# Substitutions in a minibinder against a cysteine hydrolase family protein

The target is a cysteine hydrolase family protein from Paenibacillaceae.

Target sequence: MFIPQIEVDAKDIVVKKEFSNAFWHTELEQILNGNGVELAIIAGFAAEQCVLFTYNGALERGFKAVMLQNGIISSKDDVIHTTYRDRDLISDPVIAFLVGA

Starting minibinder: GFAGFFANFDEDNPLASLIEYRNFLSENQELFQSGEAKSMVELLRKLGVEDFDEDDAFDILSSLLEGVIVYNKKTKRLKIIPPPFKKYADLLQ

This is the structural model for those sequences.
């Protein structure tokens, strides 16, 4: 199975990332509060950078935050192990329970 | 269109969408782990991204793969807020 591809105009999405925290200088917090969200699940690359900073950004703003098990990755292999040791994760069985699957 | 996993997230079948995301990570683990710019470029091209500055490849890839998935306990549904969060907030209005 391969990841589905959607054609993307690179000029529309090629923006140099200025901040690692998805909440900082964005409307993300307002969007989540406006929808009554209490739990945020963070995934992505890299586990020790944007993922970690966004995870912490959610916690500092009062949300429950977990990282997606097997949904974080890094160029530094030891980072994944230490992240699983030190941070809150969510697994598929818990997600299945939450969504009634 | 946008080639990121999180733009294709199926709210009616969220577990399958998460499996596809994880499969992309595991199938390309060596490219992610290399830390080399050429590997980041290859990952972007696998995601359908073209015409970018190779010096920006890591930042673009990190932005495309960043996912904030939210759970609504009243509806028992997952929803994704795709990056860049500022642009997509206007679309949700």
């Amino acid at each position: 199975m391969f990841i589905p591809q959607i054609e993307v105009d690179a000029k529309d999405i090629v923006v140099k990332k200025e901040f690692s925290n998805a909440f900082w200088h964005t409307e993300l917090e307002q969007i989540l509060n406006g929808n009554g969200v209490e739990l945020a699940i963070i995934a992505g690359f890299a586990a020790e950078q944007c993922v970690l900073f966004t995870y912490n950004g959610a916690l500092e703003r009062g949300f429950k935050a977990v990282m997606l098990q097997n949904g974080i990755i890094s160029s530094k292999d030891d980072v994944i192990h230490t992240t699983y040791r030190d941070r809150d994760l969510i697994s598929d069985p818990v997600i299945a329970f939450l969504v009634g699957a | 269109g946008f080639a990121g996993f999180f733009a294709n997230f199926d709210e009616d079948n969220p577990l399958a969408s998460l499996i596809e995301y994880r499969n992309f990570l595991s199938e390309n683990q060596e490219l992610f782990q290399s830390g080399e710019a050429k590997s980041m470029v290859e990952l972007l091209r696998k995601l359908g991204v073209e015409d970018f500055d190779e010096d920006d490849a890591f930042d673009i890839l990190s932005s495309l793969l960043e996912g904030v998935i939210v759970y609504n306990k009243k509806t028992k549904r997952l929803k994704i807020i795709p990056p860049p969060f500022k642009k997509y907030a206007d679309l949700l209005q």

Every structure and every effect on binding described here comes from computation, with no experiment behind it.

1. The first variant pairs L18Q with L61P. Binder L18 grazes target L68 and I95, while binder L61 rests against target F45. The computed verdict is strongly detrimental, and the starting sequence remains the working design. No reliable binding pose emerges. Proline may disrupt the helix that presents position 61, and glutamine puts a polar group beside hydrophobic residues, but their effects cannot be separated.

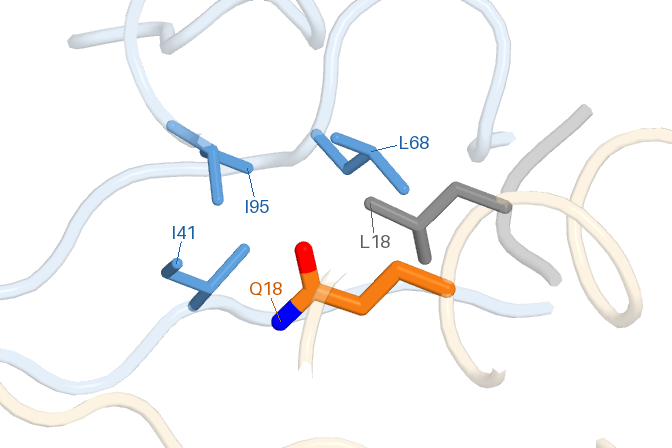
L18Q near target I41, L68 and I95, with the old side chain in gray, the new one in orange and target residues in blue. Here and below, any dashes link polar atoms that lie close in one sampled model; the text counts only contacts that most of the models share.

2. Next come L65M and I69K. Binder L65 lies on target F45, and binder I69 meets target I41 through both its side chain and a backbone hydrogen bond. Against the working design, the pair is predicted to make a much poorer binder. Both positions keep their contacts, but the pose moves and binder L78 leaves target V99. A charged lysine beside I41 is a plausible culprit, though methionine could contribute.

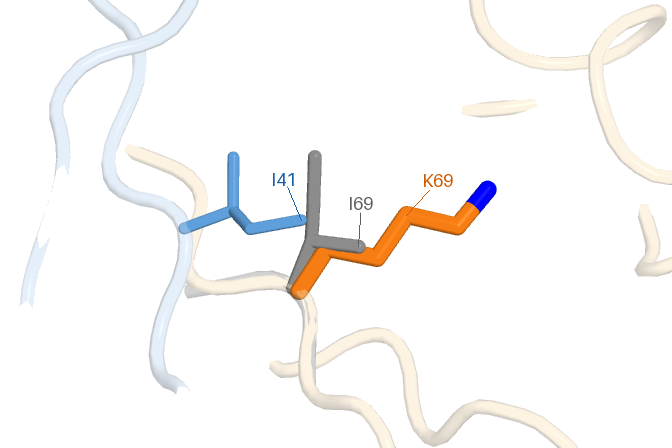
I69K beside target I41.

3. L61F enlarges a binder leucine that touches target F45. The models suggest it is likely a setback. Phenylalanine still reaches F45, but the binder shifts and, despite new contacts elsewhere, its F32 loses hold of that same ring. The space around F45 may be too crowded for another aromatic group.

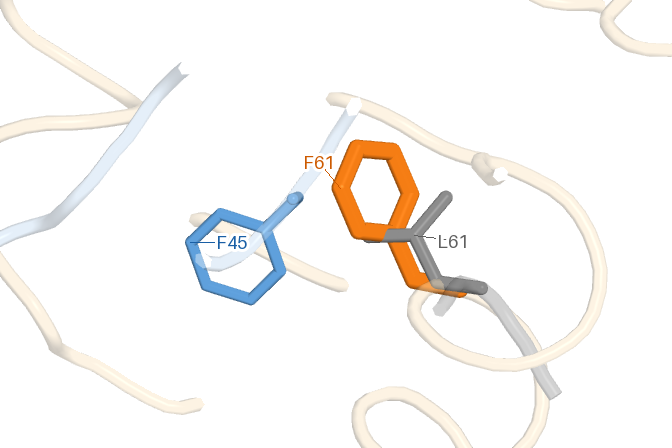
L61F next to target F45.

4. Consider F32W with K76Y. Binder F32 sits against target F45 and I73, whereas binder K76 only brushes target L98 and V99. Relative to the working design, predicted affinity is sharply lowered. The complex cannot be modelled with confidence. Tryptophan may be too bulky for its site, although the tyrosine is not tested separately.

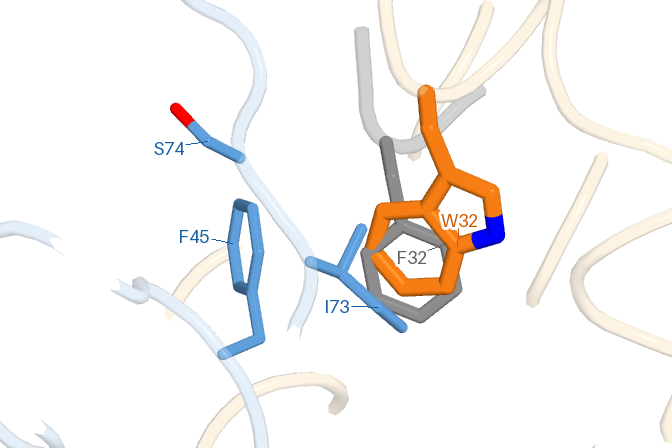
F32W among target F45, I73 and S74.

5. L15Y replaces a binder leucine nestled against target I95 and A96. This variant's modelled binding is weaker than that of the working design. The pose changes, and tyrosine gives up both contacts for a faint one with target D92. This small hydrophobic patch seems to suit a compact aliphatic side chain better.

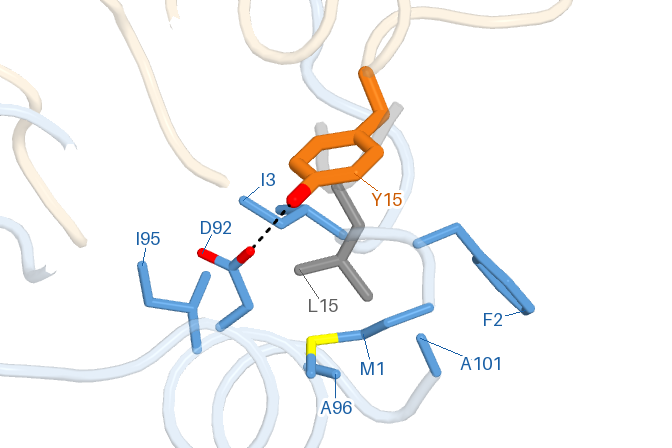
L15Y with nearby target residues, including D92, I95 and A96.

6. Y71F removes a hydroxyl. Binder Y71 contacts target L39, L98 and V99 and hydrogen-bonds to the backbones of L39 and L98. The computed verdict is inconsequential, so tyrosine stays. In a shifted pose, phenylalanine loses the V99 contact and the bond to L98, but still lies against L39 and L98 and keeps the backbone pairing. The hydroxyl therefore looks dispensable.

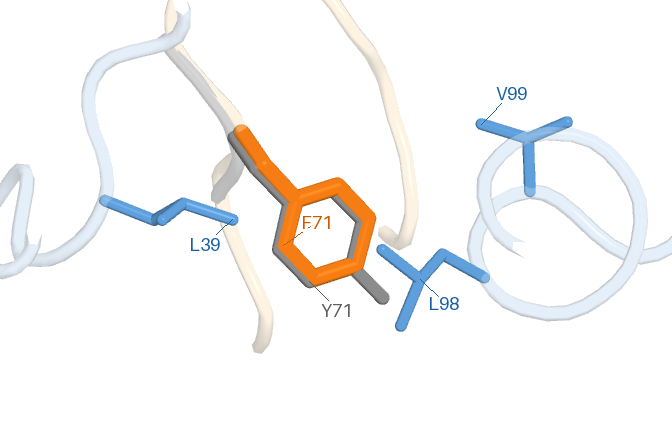
Y71F beside target L39, L98 and V99.

7. G1V adds a side chain at the binder's N-terminus, where glycine scarcely reaches target I6. It is predicted to leave binding essentially unchanged and is not kept. The pose moves, but valine finds no lasting partner, which suggests that this end contributes little.

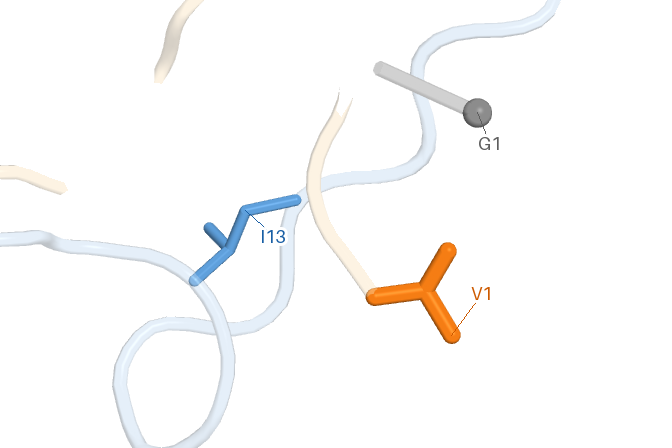
G1V near target I13, with the old binder overlaid on the new pose.

8. This variant combines L47D and Y71W. Binder L47 has no consistent target contact, while Y71 lies across target L39, L98 and V99. By prediction, the pair is likely a step backward. Aspartate just grazes target P4. Tryptophan keeps the backbone bond to L39 but packs against L98 alone, and as the binder shifts, its Y21 loses hydrogen bonds to target G44 and G71. The larger ring may fit poorly, or aspartate may unsettle the binder's own helix.

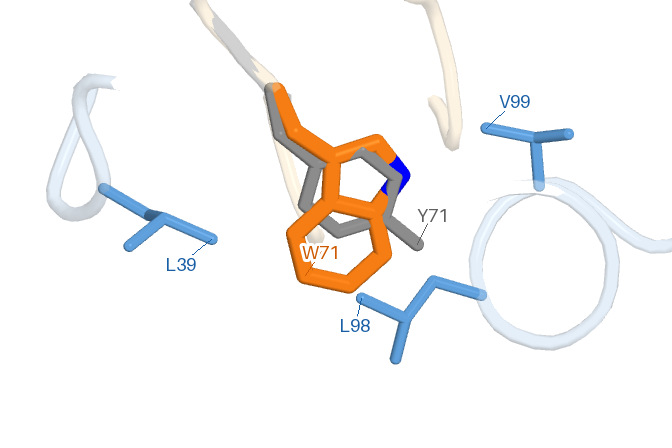
Y71W beside target L39, L98 and V99.

9. Take N8W together with V68E. Binder N8 makes no regular contact with the target, and binder V68 tucks against target L28 and I42. Predicted affinity falls far below that of the working design, and no dependable pose is found. Burying a carboxylate among hydrophobic residues is usually costly, so V68E is the likelier cause, though N8W cannot be excluded.

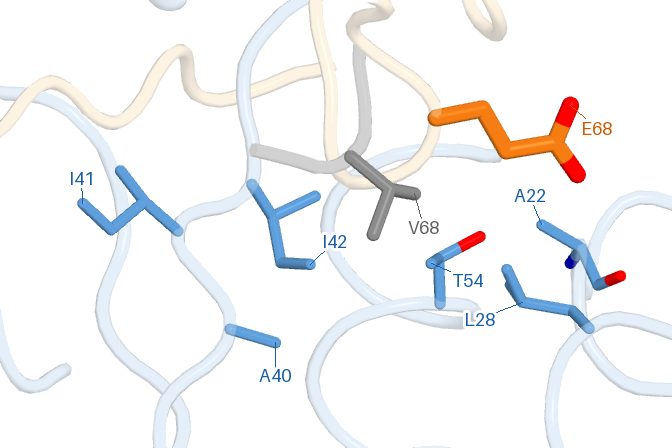
V68E near target L28, I41 and I42, with the variant overlaid on the earlier design's pose.

10. V70H and L78Y alter neighboring binder strands. V70 touches target L32 and V37, and L78 touches target V99. Here the modelled binding is much weaker than the working design's. The binder has no convincing placement on the target. Both substitutions put larger, more polar rings at aliphatic contacts, and either might obstruct the fit.

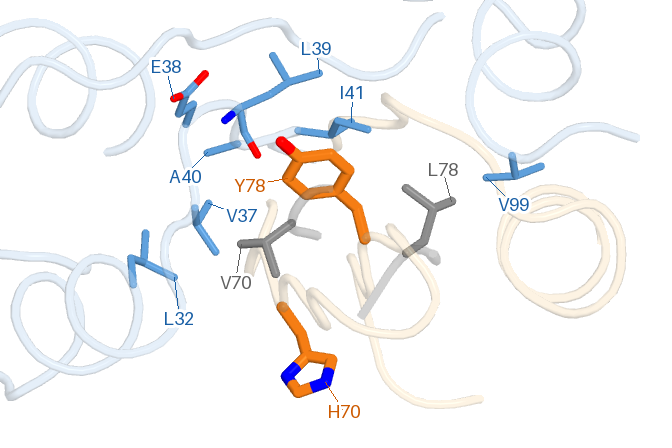
V70H and L78Y near target L32, V37 and V99, with the variant overlaid on the earlier design's pose.

11. E30Q comes with S62A. Binder E30 has no steady partner on the target, while binder S62 touches target F45 and hydrogen-bonds to its backbone. The computed verdict is beneficial, and this becomes the working design. The pose adjusts, with alanine still against F45 but without the hydrogen bond, and Q30 still unengaged. The contacts do not explain the gain. Alanine's preference for helices might help, as might the removal of a negative charge.

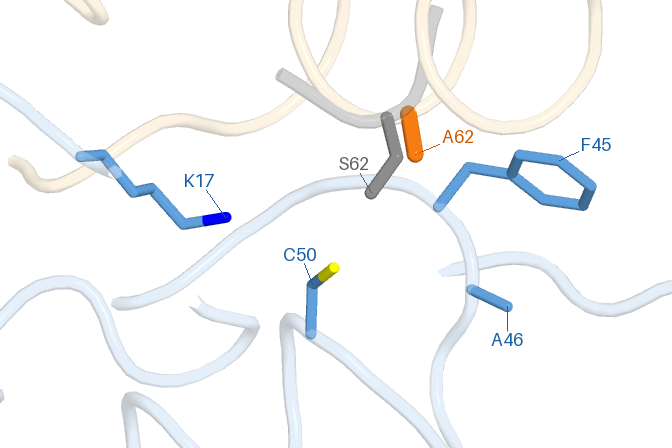
S62A with target K17, F45, A46 and C50.

12. P83V changes a binder proline that makes no sustained target contact. Against the working design, it is predicted to give a better binder, and it is carried forward. Valine now meets target K17 and A22. Elsewhere, binder L18, L25 and Q29 gain contacts while Y21 loses its hydrogen bonds to target G44 and G71. Valine suits a strand and frees a backbone NH, which may help this segment settle against the target.

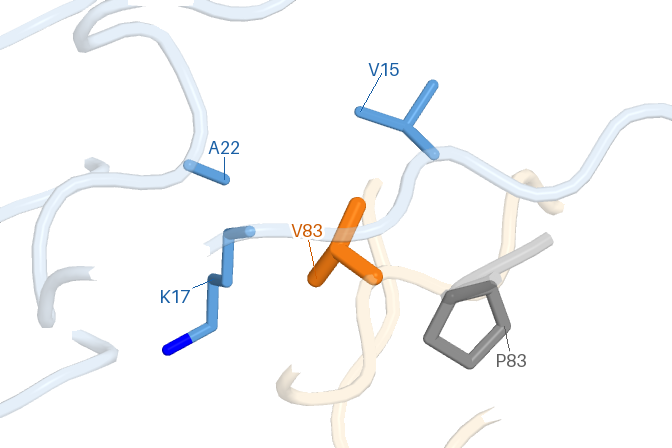
P83V near target V15, K17 and A22.

13. The next substitutions are F58M and D90S. In the working design, binder F58 leans on target F45, and binder D90 lightly touches target K16. The calculation makes this a likely improvement, and both are kept. Methionine reaches target F45 and Q49, while serine has no steady contact. Binder Q29 and F32 also pick up target I80 and S74, respectively, though a few other contacts lapse. A flexible chain may fit beside F45 more easily than a ring, but the credit could belong to either substitution.

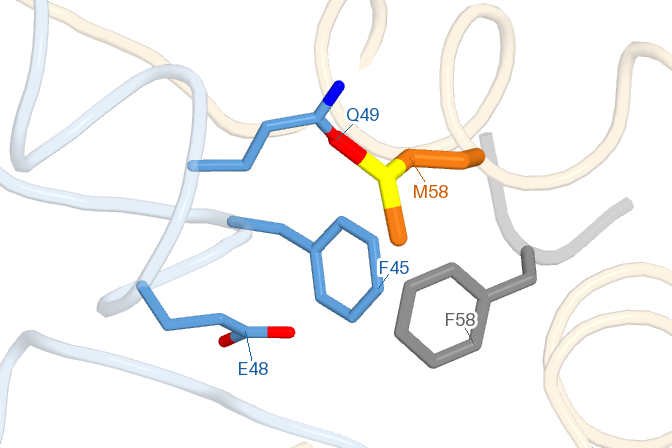
F58M near target F45, E48 and Q49, with the old binder overlaid on the new pose.

14. Consider F32I with I81L. Binder F32 now spans target F45, I73, S74 and S75, and binder I81 contacts target I13, V15 and L28. Relative to the working design, computed affinity is lowered. I32 retains only F45 and I73, and L81 only I13. Both sites stay hydrophobic but cover less of the target, suggesting that shape matters at one or both.

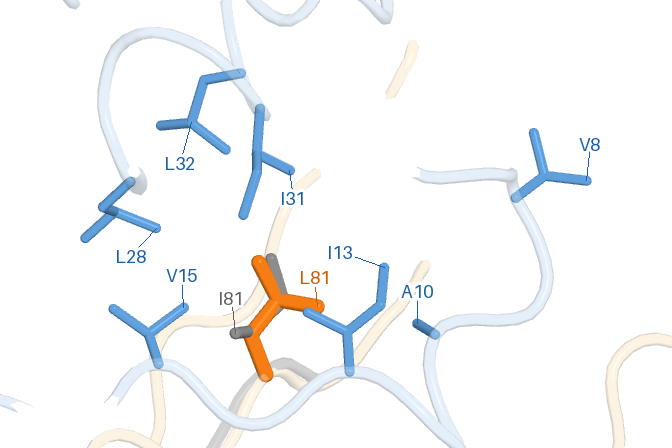
I81L among target residues including I13, V15 and L28.

15. Y21L is paired with L65N. Binder Y21 rests on target A43, and L65 on target F45. This variant's predicted binding is weaker than the working design's. L21 merely skims target L68 and G71, while N65 trades packing on F45 for a backbone hydrogen bond. Binder L25 also loses target A43 and G44. Reduced nonpolar coverage of this region is a reasonable explanation, whichever substitution matters more.

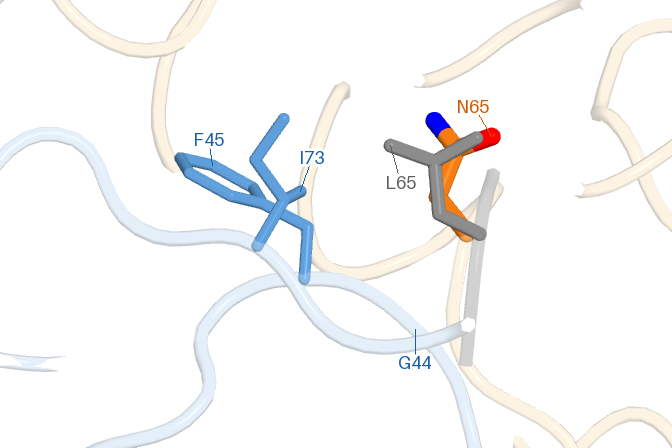
L65N near target G44, F45 and I73.

16. L65Y alone puts an aromatic ring where binder leucine meets target F45. The computed effect is negligible, and leucine is retained. Tyrosine reaches target G44, F45 and I73, while binder R77 loses its salt bridge to target D9. There appears to be room for a ring here, but the broader contact brings no net benefit.

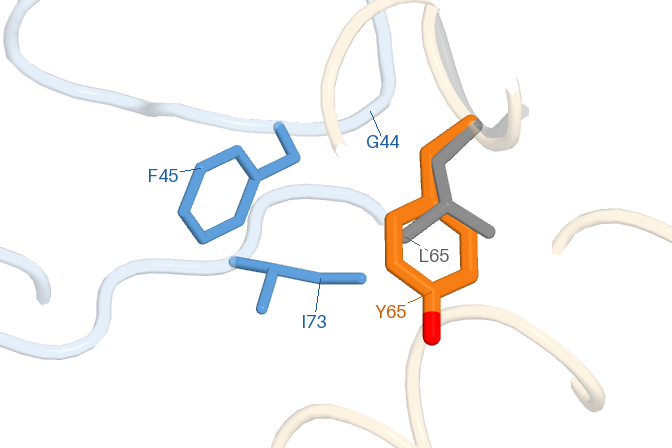
L65Y near target G44, F45 and I73.

17. E11D and F85D introduce two aspartates. Binder E11 is in marginal contact with target D9 and K11, whereas binder F85 lies against target K17, E18, F19 and C50. The pair is predicted to leave a poorer binder than the working design. D11 has no stable contact, and D85 only grazes K17 and E18. Losing the ring and placing a negative charge near E18 probably accounts for much of the decline, although F85D is not isolated.

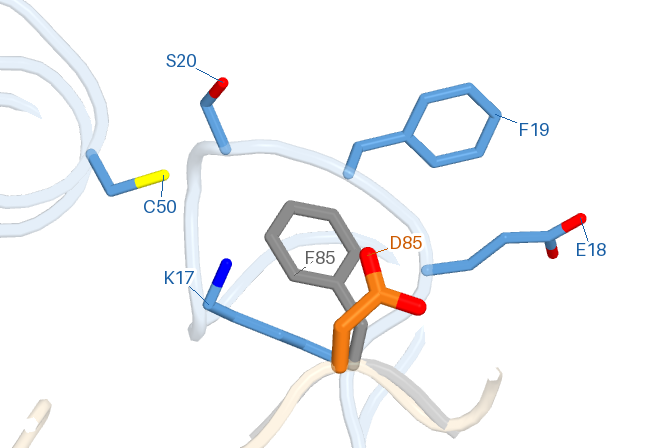
F85D with target K17, E18, F19, S20 and C50.

The best design overall is variant 13, which carries E30Q, F58M, S62A, P83V and D90S. It is predicted to bind far better than the starting sequence, with a confidently modelled interface.

Final minibinder: GFAGFFANFDEDNPLASLIEYRNFLSENQQLFQSGEAKSMVELLRKLGVEDFDEDDAMDILASLLEGVIVYNKKTKRLKIIPVPFKKYASLLQ

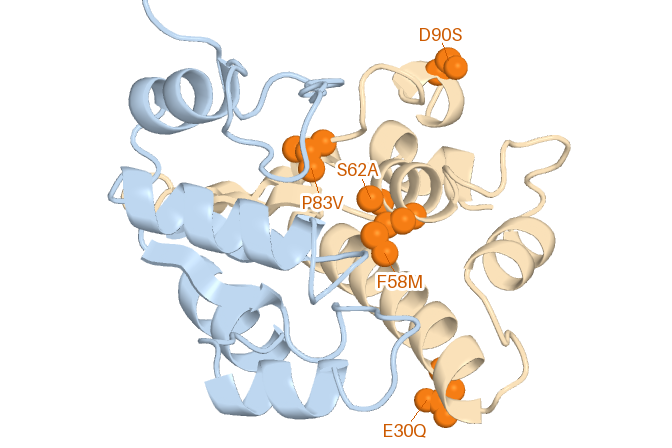
The whole final complex, with the target in pale blue, the binder in pale orange and side chains that differ from the start as orange spheres.

For this target, the predictions favor a well-fitted hydrophobic collar around its F45, formed by binder F32, M40, M58, L61 and L65. An aromatic ring is tolerated at binder position 65 but disfavored at 61. Binder Y21 and L25 cover target A43, while binder L15, L18 and L78 supply aliphatic contacts to the helix bearing target I95, A96 and V99. Nearby, binder R22 forms a salt bridge with target D92.

The predictions also favor a binder strand paired with the backbone of target I41 and A43, with branched hydrophobic residues at binder positions 68 to 70 and tyrosine or phenylalanine at 71. Along the target segment from I13 to A22, they favor binder I81, V83 and an aromatic F85.

Tyrosine at binder position 15 is best avoided. So, more tentatively because the evidence comes from paired substitutions, are charges at binder positions 68, 69 and 85, proline at 61, tryptophan at 32 or 71, and polar rings at 70 and 78.